The target surface covered by this nanobody combines helices, strands and connecting loops, with hydrophobic side chains lying among polar and charged ones. It belongs to a SnoaL-like domain-containing protein from Mycolicibacterium smegmatis. All structures are predictions, and every binding outcome is computed from them rather than measured.

Target sequence: MTDTPTPRQVLQKLLDGVSAGQWGELAALYAPDTVVEHPLARDHTRMLRGRDTLAAHFDRIAATGLCLTAGAPAFHDVTDPDLVIAEFIYSASASDGRTFDVPACFIWRVEQGLITHARDYLGTLSTP

Starting nanobody sequence: EVQLVESGGGLVQPGGSLRLSCAASGSGFIVLYSAWYRQAPGKGRELVAGINSGGKTNYADSVKGRFTISRDNAKNTLYLQMNSLRPEDTAVYYCAFFVVSRDAFHLEEYWGQGTLVTVSS

Here is the predicted structure of the unmutated complex.
């Protein structure tokens, strides 16, 4: 009990880590054989399989200098104790000072404190 | 989508110099980071140098002081000035642009076809 975070706690840890710019530490929240989906992506990152692949993905984000700050998540009640659904907004800033808000809806399966399946819907800003 | 065209590779003697260029075309994206990678025969692809949208650069230790990355935003072109070349710099050099689409916020990766640099002893 004391050593196993709930799905909501794991999702909050991810958001806190992103907001703190701790990209290199995030992969440890995921199971070794995790599956992460980005359904709105158009490139190979639409589906990432495995903790090592995800760690490399986070390292590339870190290199961009992108800063994301997560707003407080709205968690939705679910009957499956291993599922978590959260809606929130990332406040994003690029290294050149441009800013935008990114609406997000994450639907995750978390088993024994580790993310085993994540479906991350990340929206976009208005088209310029 | 982003299309990348690399140029400037070739054969050079040790101690020589080359300047690589990577022209990016396309619209509907925000470039967050652009970089040169290289891959020698039988080895994995490794970062050589990168530059973020704010102009901060980073370099592999093996090239610090010899290579300089720069970007011309008006021409949307990435450059790598390579000085004091050594035989171990022989590799295929790839440019990469890391972008977010304006339509959906997600980091996407685009890669050039590669340009060969050979440093002959």

Numbering is sequential along each chain and follows no antibody scheme. In the starting model, the binder's CDR1 rests on target A63, T64 and L66, and CDR2 meets target S95 and D96. CDR3 spans the rest, from target R42, D43 and R60 to the hydrophobic L66, F100 and V102. Each mutant is built from, and compared with, the best design so far, termed the incumbent. Substitutions are always in the binder.

Once H106N is made in CDR3, the binder is predicted to grip the target about as tightly as the starting design does. Histidine lies against target H38 and A41, whereas the smaller asparagine keeps only A41. The ring appears dispensable, and the starting design remains the incumbent.

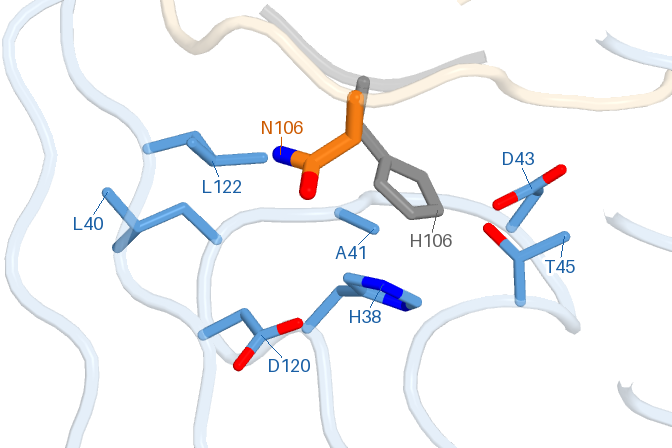
H106N near target H38, A41 and T45, with the old side chain in gray, the new one in orange and target residues in blue. These views use one predicted model apiece and draw its polar contacts as dashes; the text counts only contacts that most of the models share.

Introducing N52R in CDR2 together with H106N is predicted to raise binding. N52 hydrogen-bonds to target S95. The longer arginine instead reaches the backbone of target A63 and lies along T64, G65 and S95. Binder N106 now touches target H38 and A41 and hydrogen-bonds to T45, while binder A104 gains contact with target L40. Because H106N alone makes little difference, the gain probably depends on arginine, a good donor for backbone carbonyls near a helix end. Both substitutions enter the incumbent.

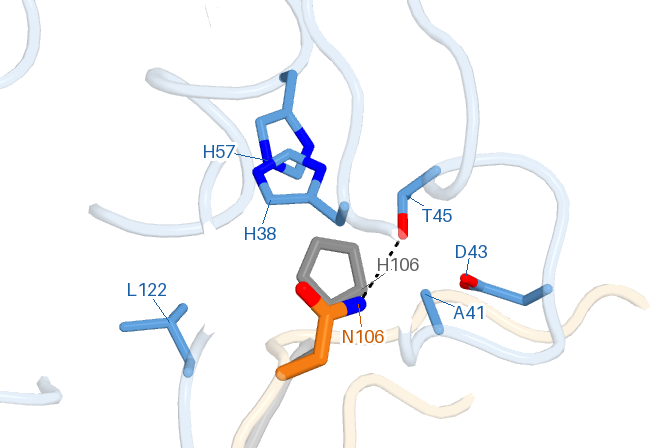
H106N in the double mutant, near target H38, A41 and T45.

The CDR3 mutant L107T is expected to bind about as well as the incumbent. Leucine and threonine both contact target I61, suggesting that a smaller, partly polar side chain suffices here. L107 is retained.

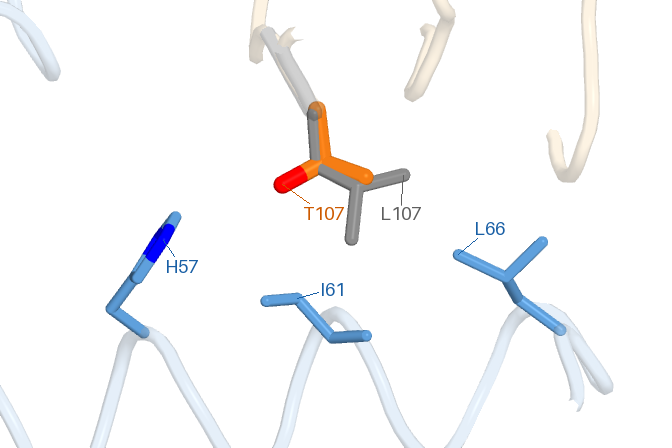
L107T beside target H57, I61 and L66.

With A104I in CDR3, the modelled grip is looser than the incumbent's. Alanine sits against target L40, but isoleucine settles among target L66, F100, V102 and L125 as the whole binder shifts. Binder V31 gains hydrogen bonds to target S95, while binder L32 loses target T64 and binder Y33 loses both A63 and T64. The added hydrophobic bulk seems to find a home at the expense of CDR1 packing, and A104 stays.

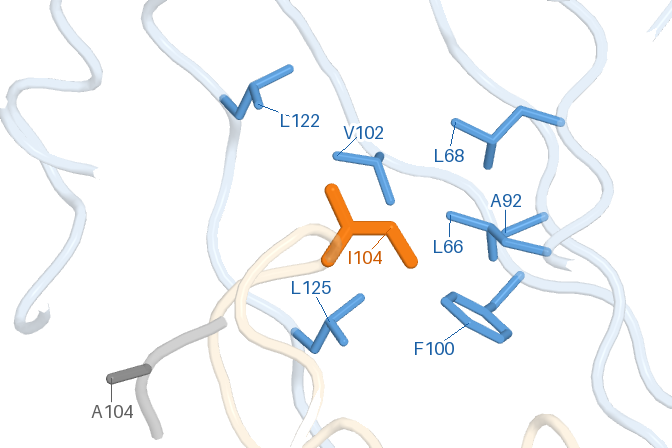
A104I near target L66, F100, V102 and L125, with the old binder laid onto the new pose.

Introducing Y33V in CDR1 sharply lowers predicted binding. Tyrosine covers target A63 and T64, whereas the mutant cannot be placed on the target with confidence. A short, branched side chain presumably cannot reproduce the fit of the flat ring against this helix. The incumbent is unchanged.

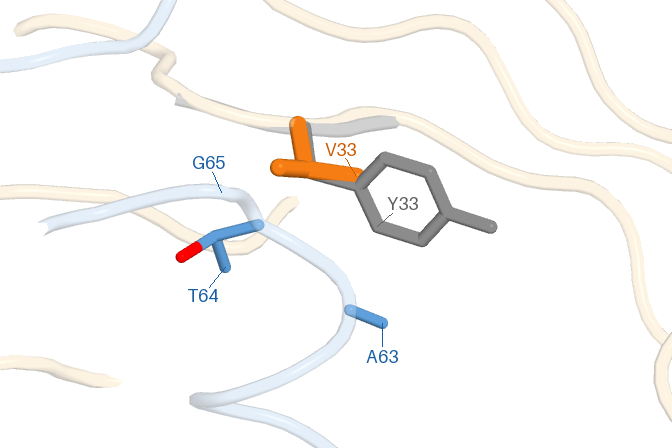
Y33V laid onto the earlier design's pose, beside target A63, T64 and G65.

For S27D, also in CDR1, computed binding is about the same. Neither serine nor aspartate contacts the target consistently, so the new charge has no evident partner. Binder E108 gains contact with target R42, without apparent benefit, and S27 is kept.

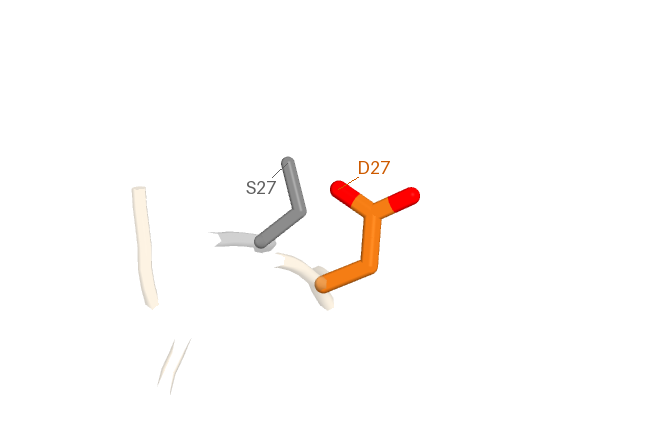
S27D, with no target residue close enough to be drawn.

Once F98D is made at the base of CDR3, the binder is predicted to hold the target more tightly. Phenylalanine merely rests against target R60, whereas aspartate forms a salt bridge with it and also touches target T64. Complementing the arginine's positive charge appears more valuable than covering it with a ring. This mutant becomes the incumbent.

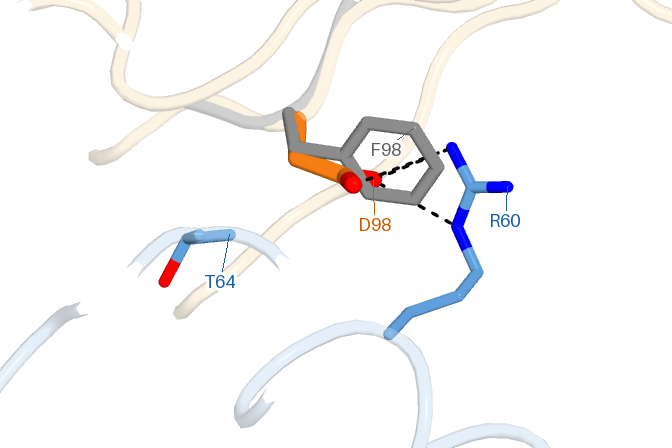
F98D beside target R60 and T64.

Introducing Y33N and R52G together is expected to weaken binding greatly. In the incumbent, Y33 lies on target A63 and T64, while R52 hydrogen-bonds to the backbone of target A62 and A63 and runs along T64, G65 and S95. The mutant yields no reliable bound arrangement. Both substitutions remove bulk from the same helix end, but their effects cannot be separated. Neither is kept.

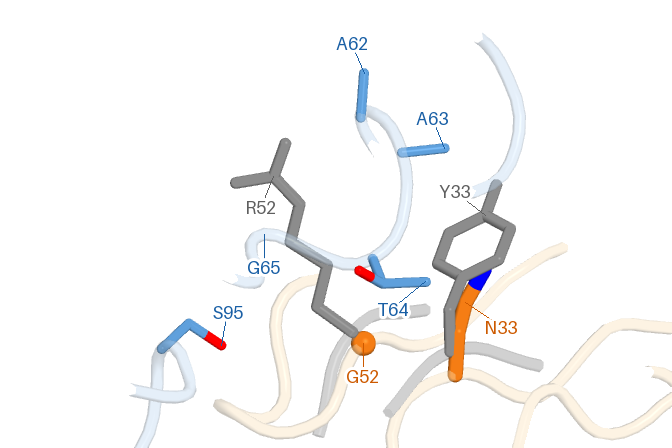
R52G and Y33N near target A62, A63, T64, G65 and S95.

The CDR2 mutant S53T has much the same predicted affinity as the incumbent. Serine hydrogen-bonds to target S95 and D96. Threonine gives up the S95 bond but still bonds to and rests against D96. The shared hydroxyl probably accounts for the tolerance, and S53 remains.

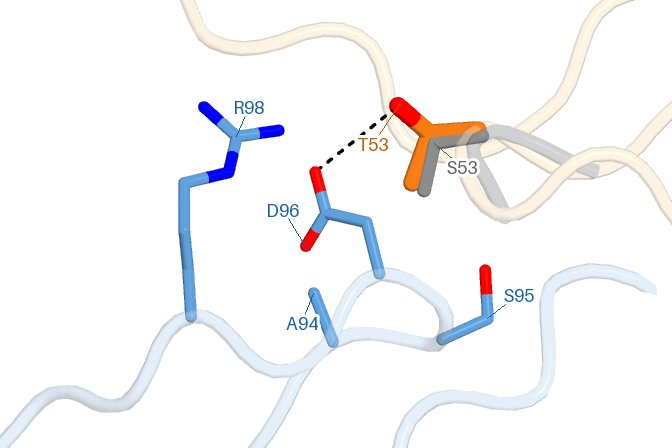
S53T beside target S95 and D96.

Once Y33W and F105E are made, the modelled grip is far looser. Y33 had covered target A63 and T64. In CDR3, F105 had nestled among target L66, L68, V102, L122 and L125, with its backbone bonded to that of target G123. No dependable pose emerges for the mutant. Burying a carboxylate in that hydrophobic patch should be costly, and tryptophan may fit the helix poorly, but neither explanation is isolated. The incumbent stands.

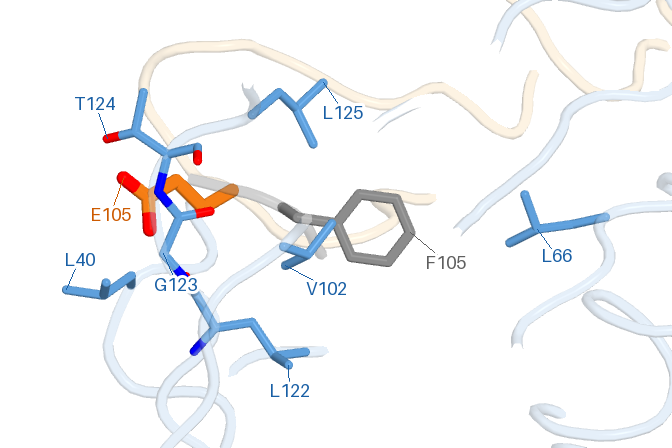
F105E laid onto the earlier design's pose, near target L66, V102, L122 and L125.

Introducing E108D in CDR3 leaves predicted binding intact. Glutamate touches target A41 and D43 and hydrogen-bonds to the backbone of R42. The shorter aspartate loses these contacts yet remains near the like charge of D43. Elsewhere, binder N106 and L107 gain hydrogen bonds to target D43 and R60, respectively, while binder S53 and E109 lose theirs to target D96 and D43. The exchanges may roughly cancel, and E108 is retained.

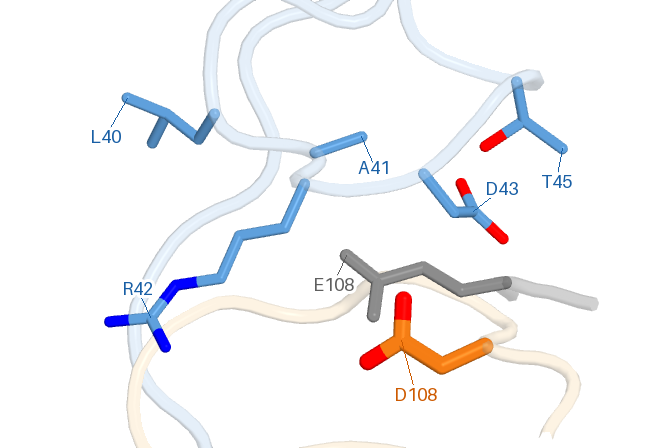
E108D beside target A41, R42 and D43.

The A104S mutant is computed to bind about as well as the incumbent. Alanine's contact with target L40 gives way to glancing contacts with L40, L122, G123 and T124. Taken with the isoleucine result, this suggests that small size matters more here than hydrophobicity. A104 stays.

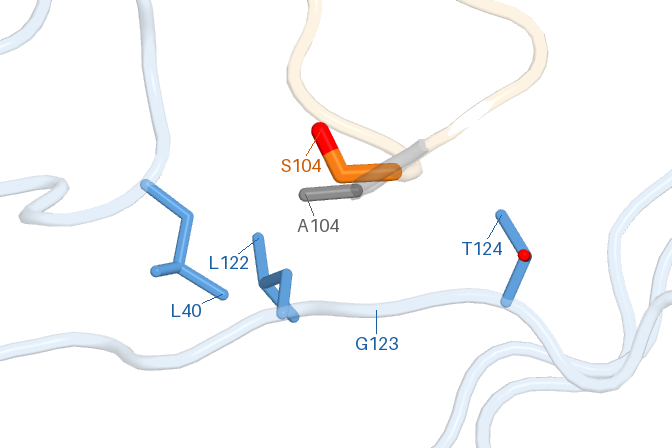
A104S near target L40, L122, G123 and T124.

With L32E in CDR1, the binder is expected to grip far more loosely. Leucine fits against target T64 and L66, and the glutamate mutant has no convincing placement. A charge is probably unwelcome on this largely nonpolar spot, and leucine's particular shape is lost as well. The substitution is discarded.

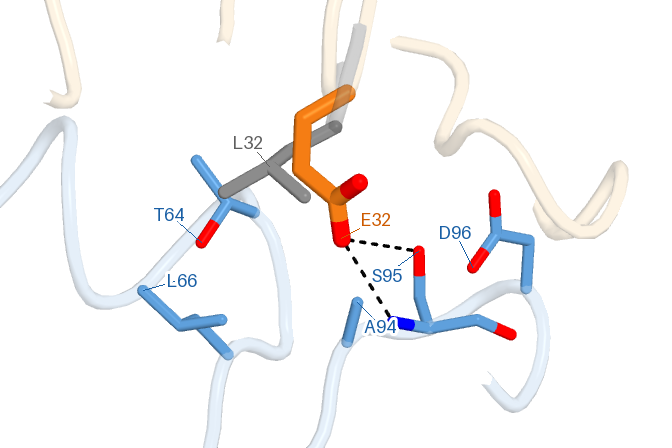
L32E near target T64, L66 and A94.

Introducing S101G in CDR3 raises predicted binding. Serine only grazes target R42 and L125, and glycine likewise grazes R42 and T124, so direct contacts do not explain the gain. However, binder R102 no longer sits close to the like-charged target R98. Glycine's backbone freedom may let the loop relieve that repulsion. The mutant becomes the incumbent.

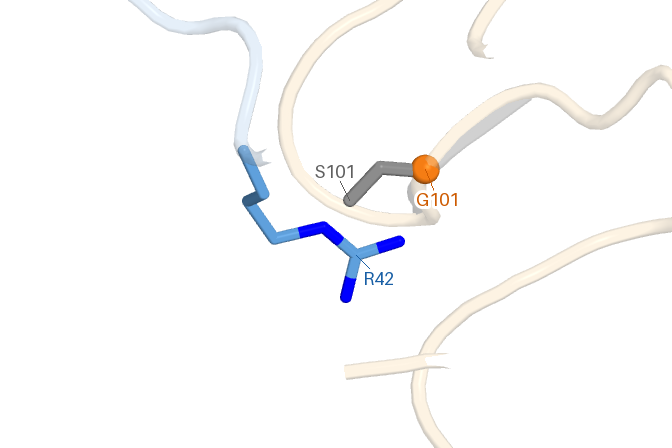
S101G near target R42.

For D98W, modelled binding is much weaker. Tryptophan lies against target R60 and T64 but cannot replace aspartate's salt bridge to R60. Binder framework residue Y37 also loses its hydrogen bond to R60, and binder Y110 loses target D43, although binder S53 gains a backbone bond to target S95. As with the original phenylalanine, an aromatic ring appears a poorer partner for this arginine than a carboxylate. D98 is kept.

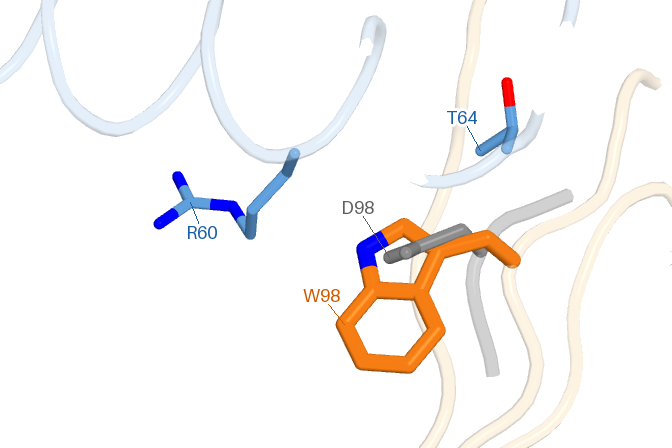
D98W beside target R60 and T64.

Once L32I and Y110F are made, the predicted grip is much looser than the incumbent's. Isoleucine still touches target T64 and L66, but phenylalanine, at the end of CDR3, lacks the steady contact that tyrosine makes with target D43. Binder F105 loses target F100 and binder L107 loses target T64, while binder V31 gains a backbone bond to target R98. Altered branching, the missing hydroxyl or both could be responsible, and neither substitution is adopted.

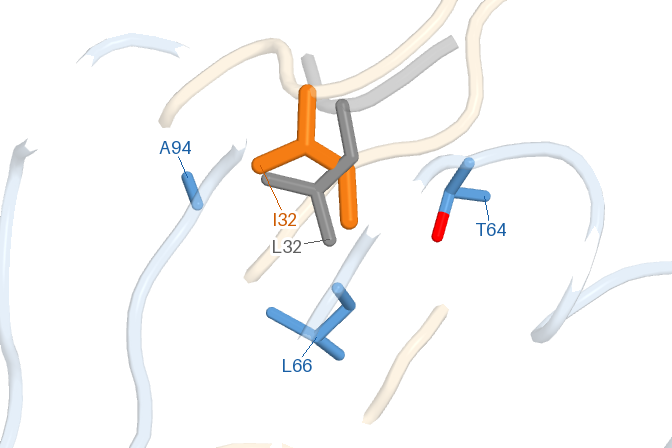
L32I in the double mutant, near target T64, L66 and A94.

Introducing F105L greatly lowers computed binding. Phenylalanine contacts target L66, A92, F100 and V102, and its backbone hydrogen-bonds to that of L122. Leucine keeps only V102, and binder E108 loses a salt bridge to target R42. Hydrophobicity alone is evidently insufficient, probably because the broad ring is needed to span the patch. F105 is retained.

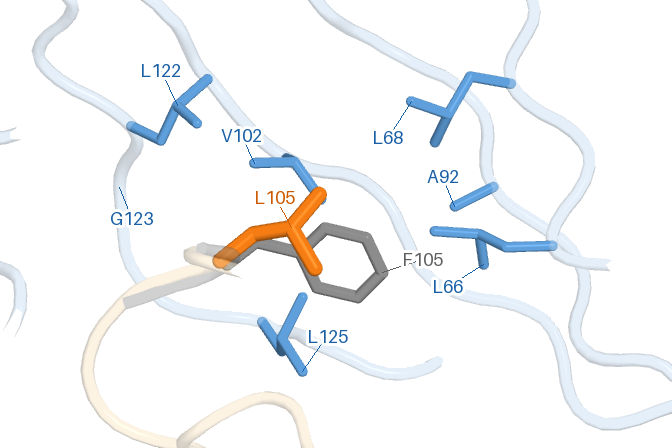
F105L among target L66, A92, V102 and L122.

The best design overall carries N52R, F98D, S101G and H106N. It is predicted to bind far better than the starting nanobody, with a confidently modelled interface.

Final nanobody sequence: EVQLVESGGGLVQPGGSLRLSCAASGSGFIVLYSAWYRQAPGKGRELVAGIRSGGKTNYADSVKGRFTISRDNAKNTLYLQMNSLRPEDTAVYYCAFDVVGRDAFNLEEYWGQGTLVTVSS

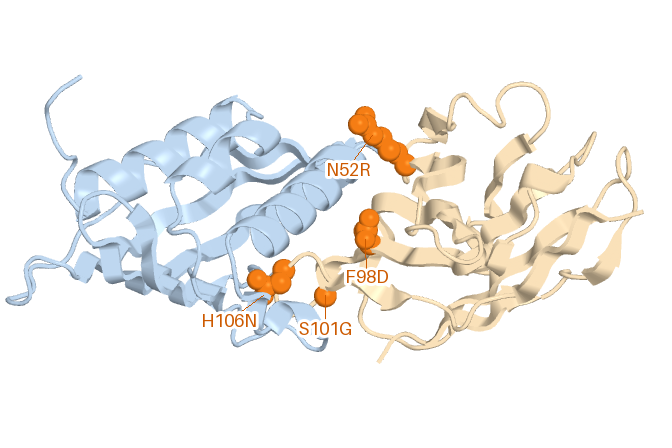
The whole final complex, with the target in pale blue, the binder in pale orange and the side chains that differ from the start as orange spheres.

Against this target, the predictions favor a binder that fills the hydrophobic patch around L66, F100 and V102, pairs with the charge of R60 and closely covers the helix end at A62 to T64. In the nanobody, this means phenylalanine at 105 for the patch, aspartate at 98 for the salt bridge, and leucine at 32, tyrosine at 33 and arginine at 52 around the helix end. Within CDR3, they favor glycine at 101 and a small residue at 104, while binder positions 27, 53, 106, 107 and 108 tolerate the modest changes tried. They disfavor an aromatic ring at 98, a charge at 32, a bulky hydrophobe at 104, and smaller side chains at 33 or 105, even hydrophobic ones.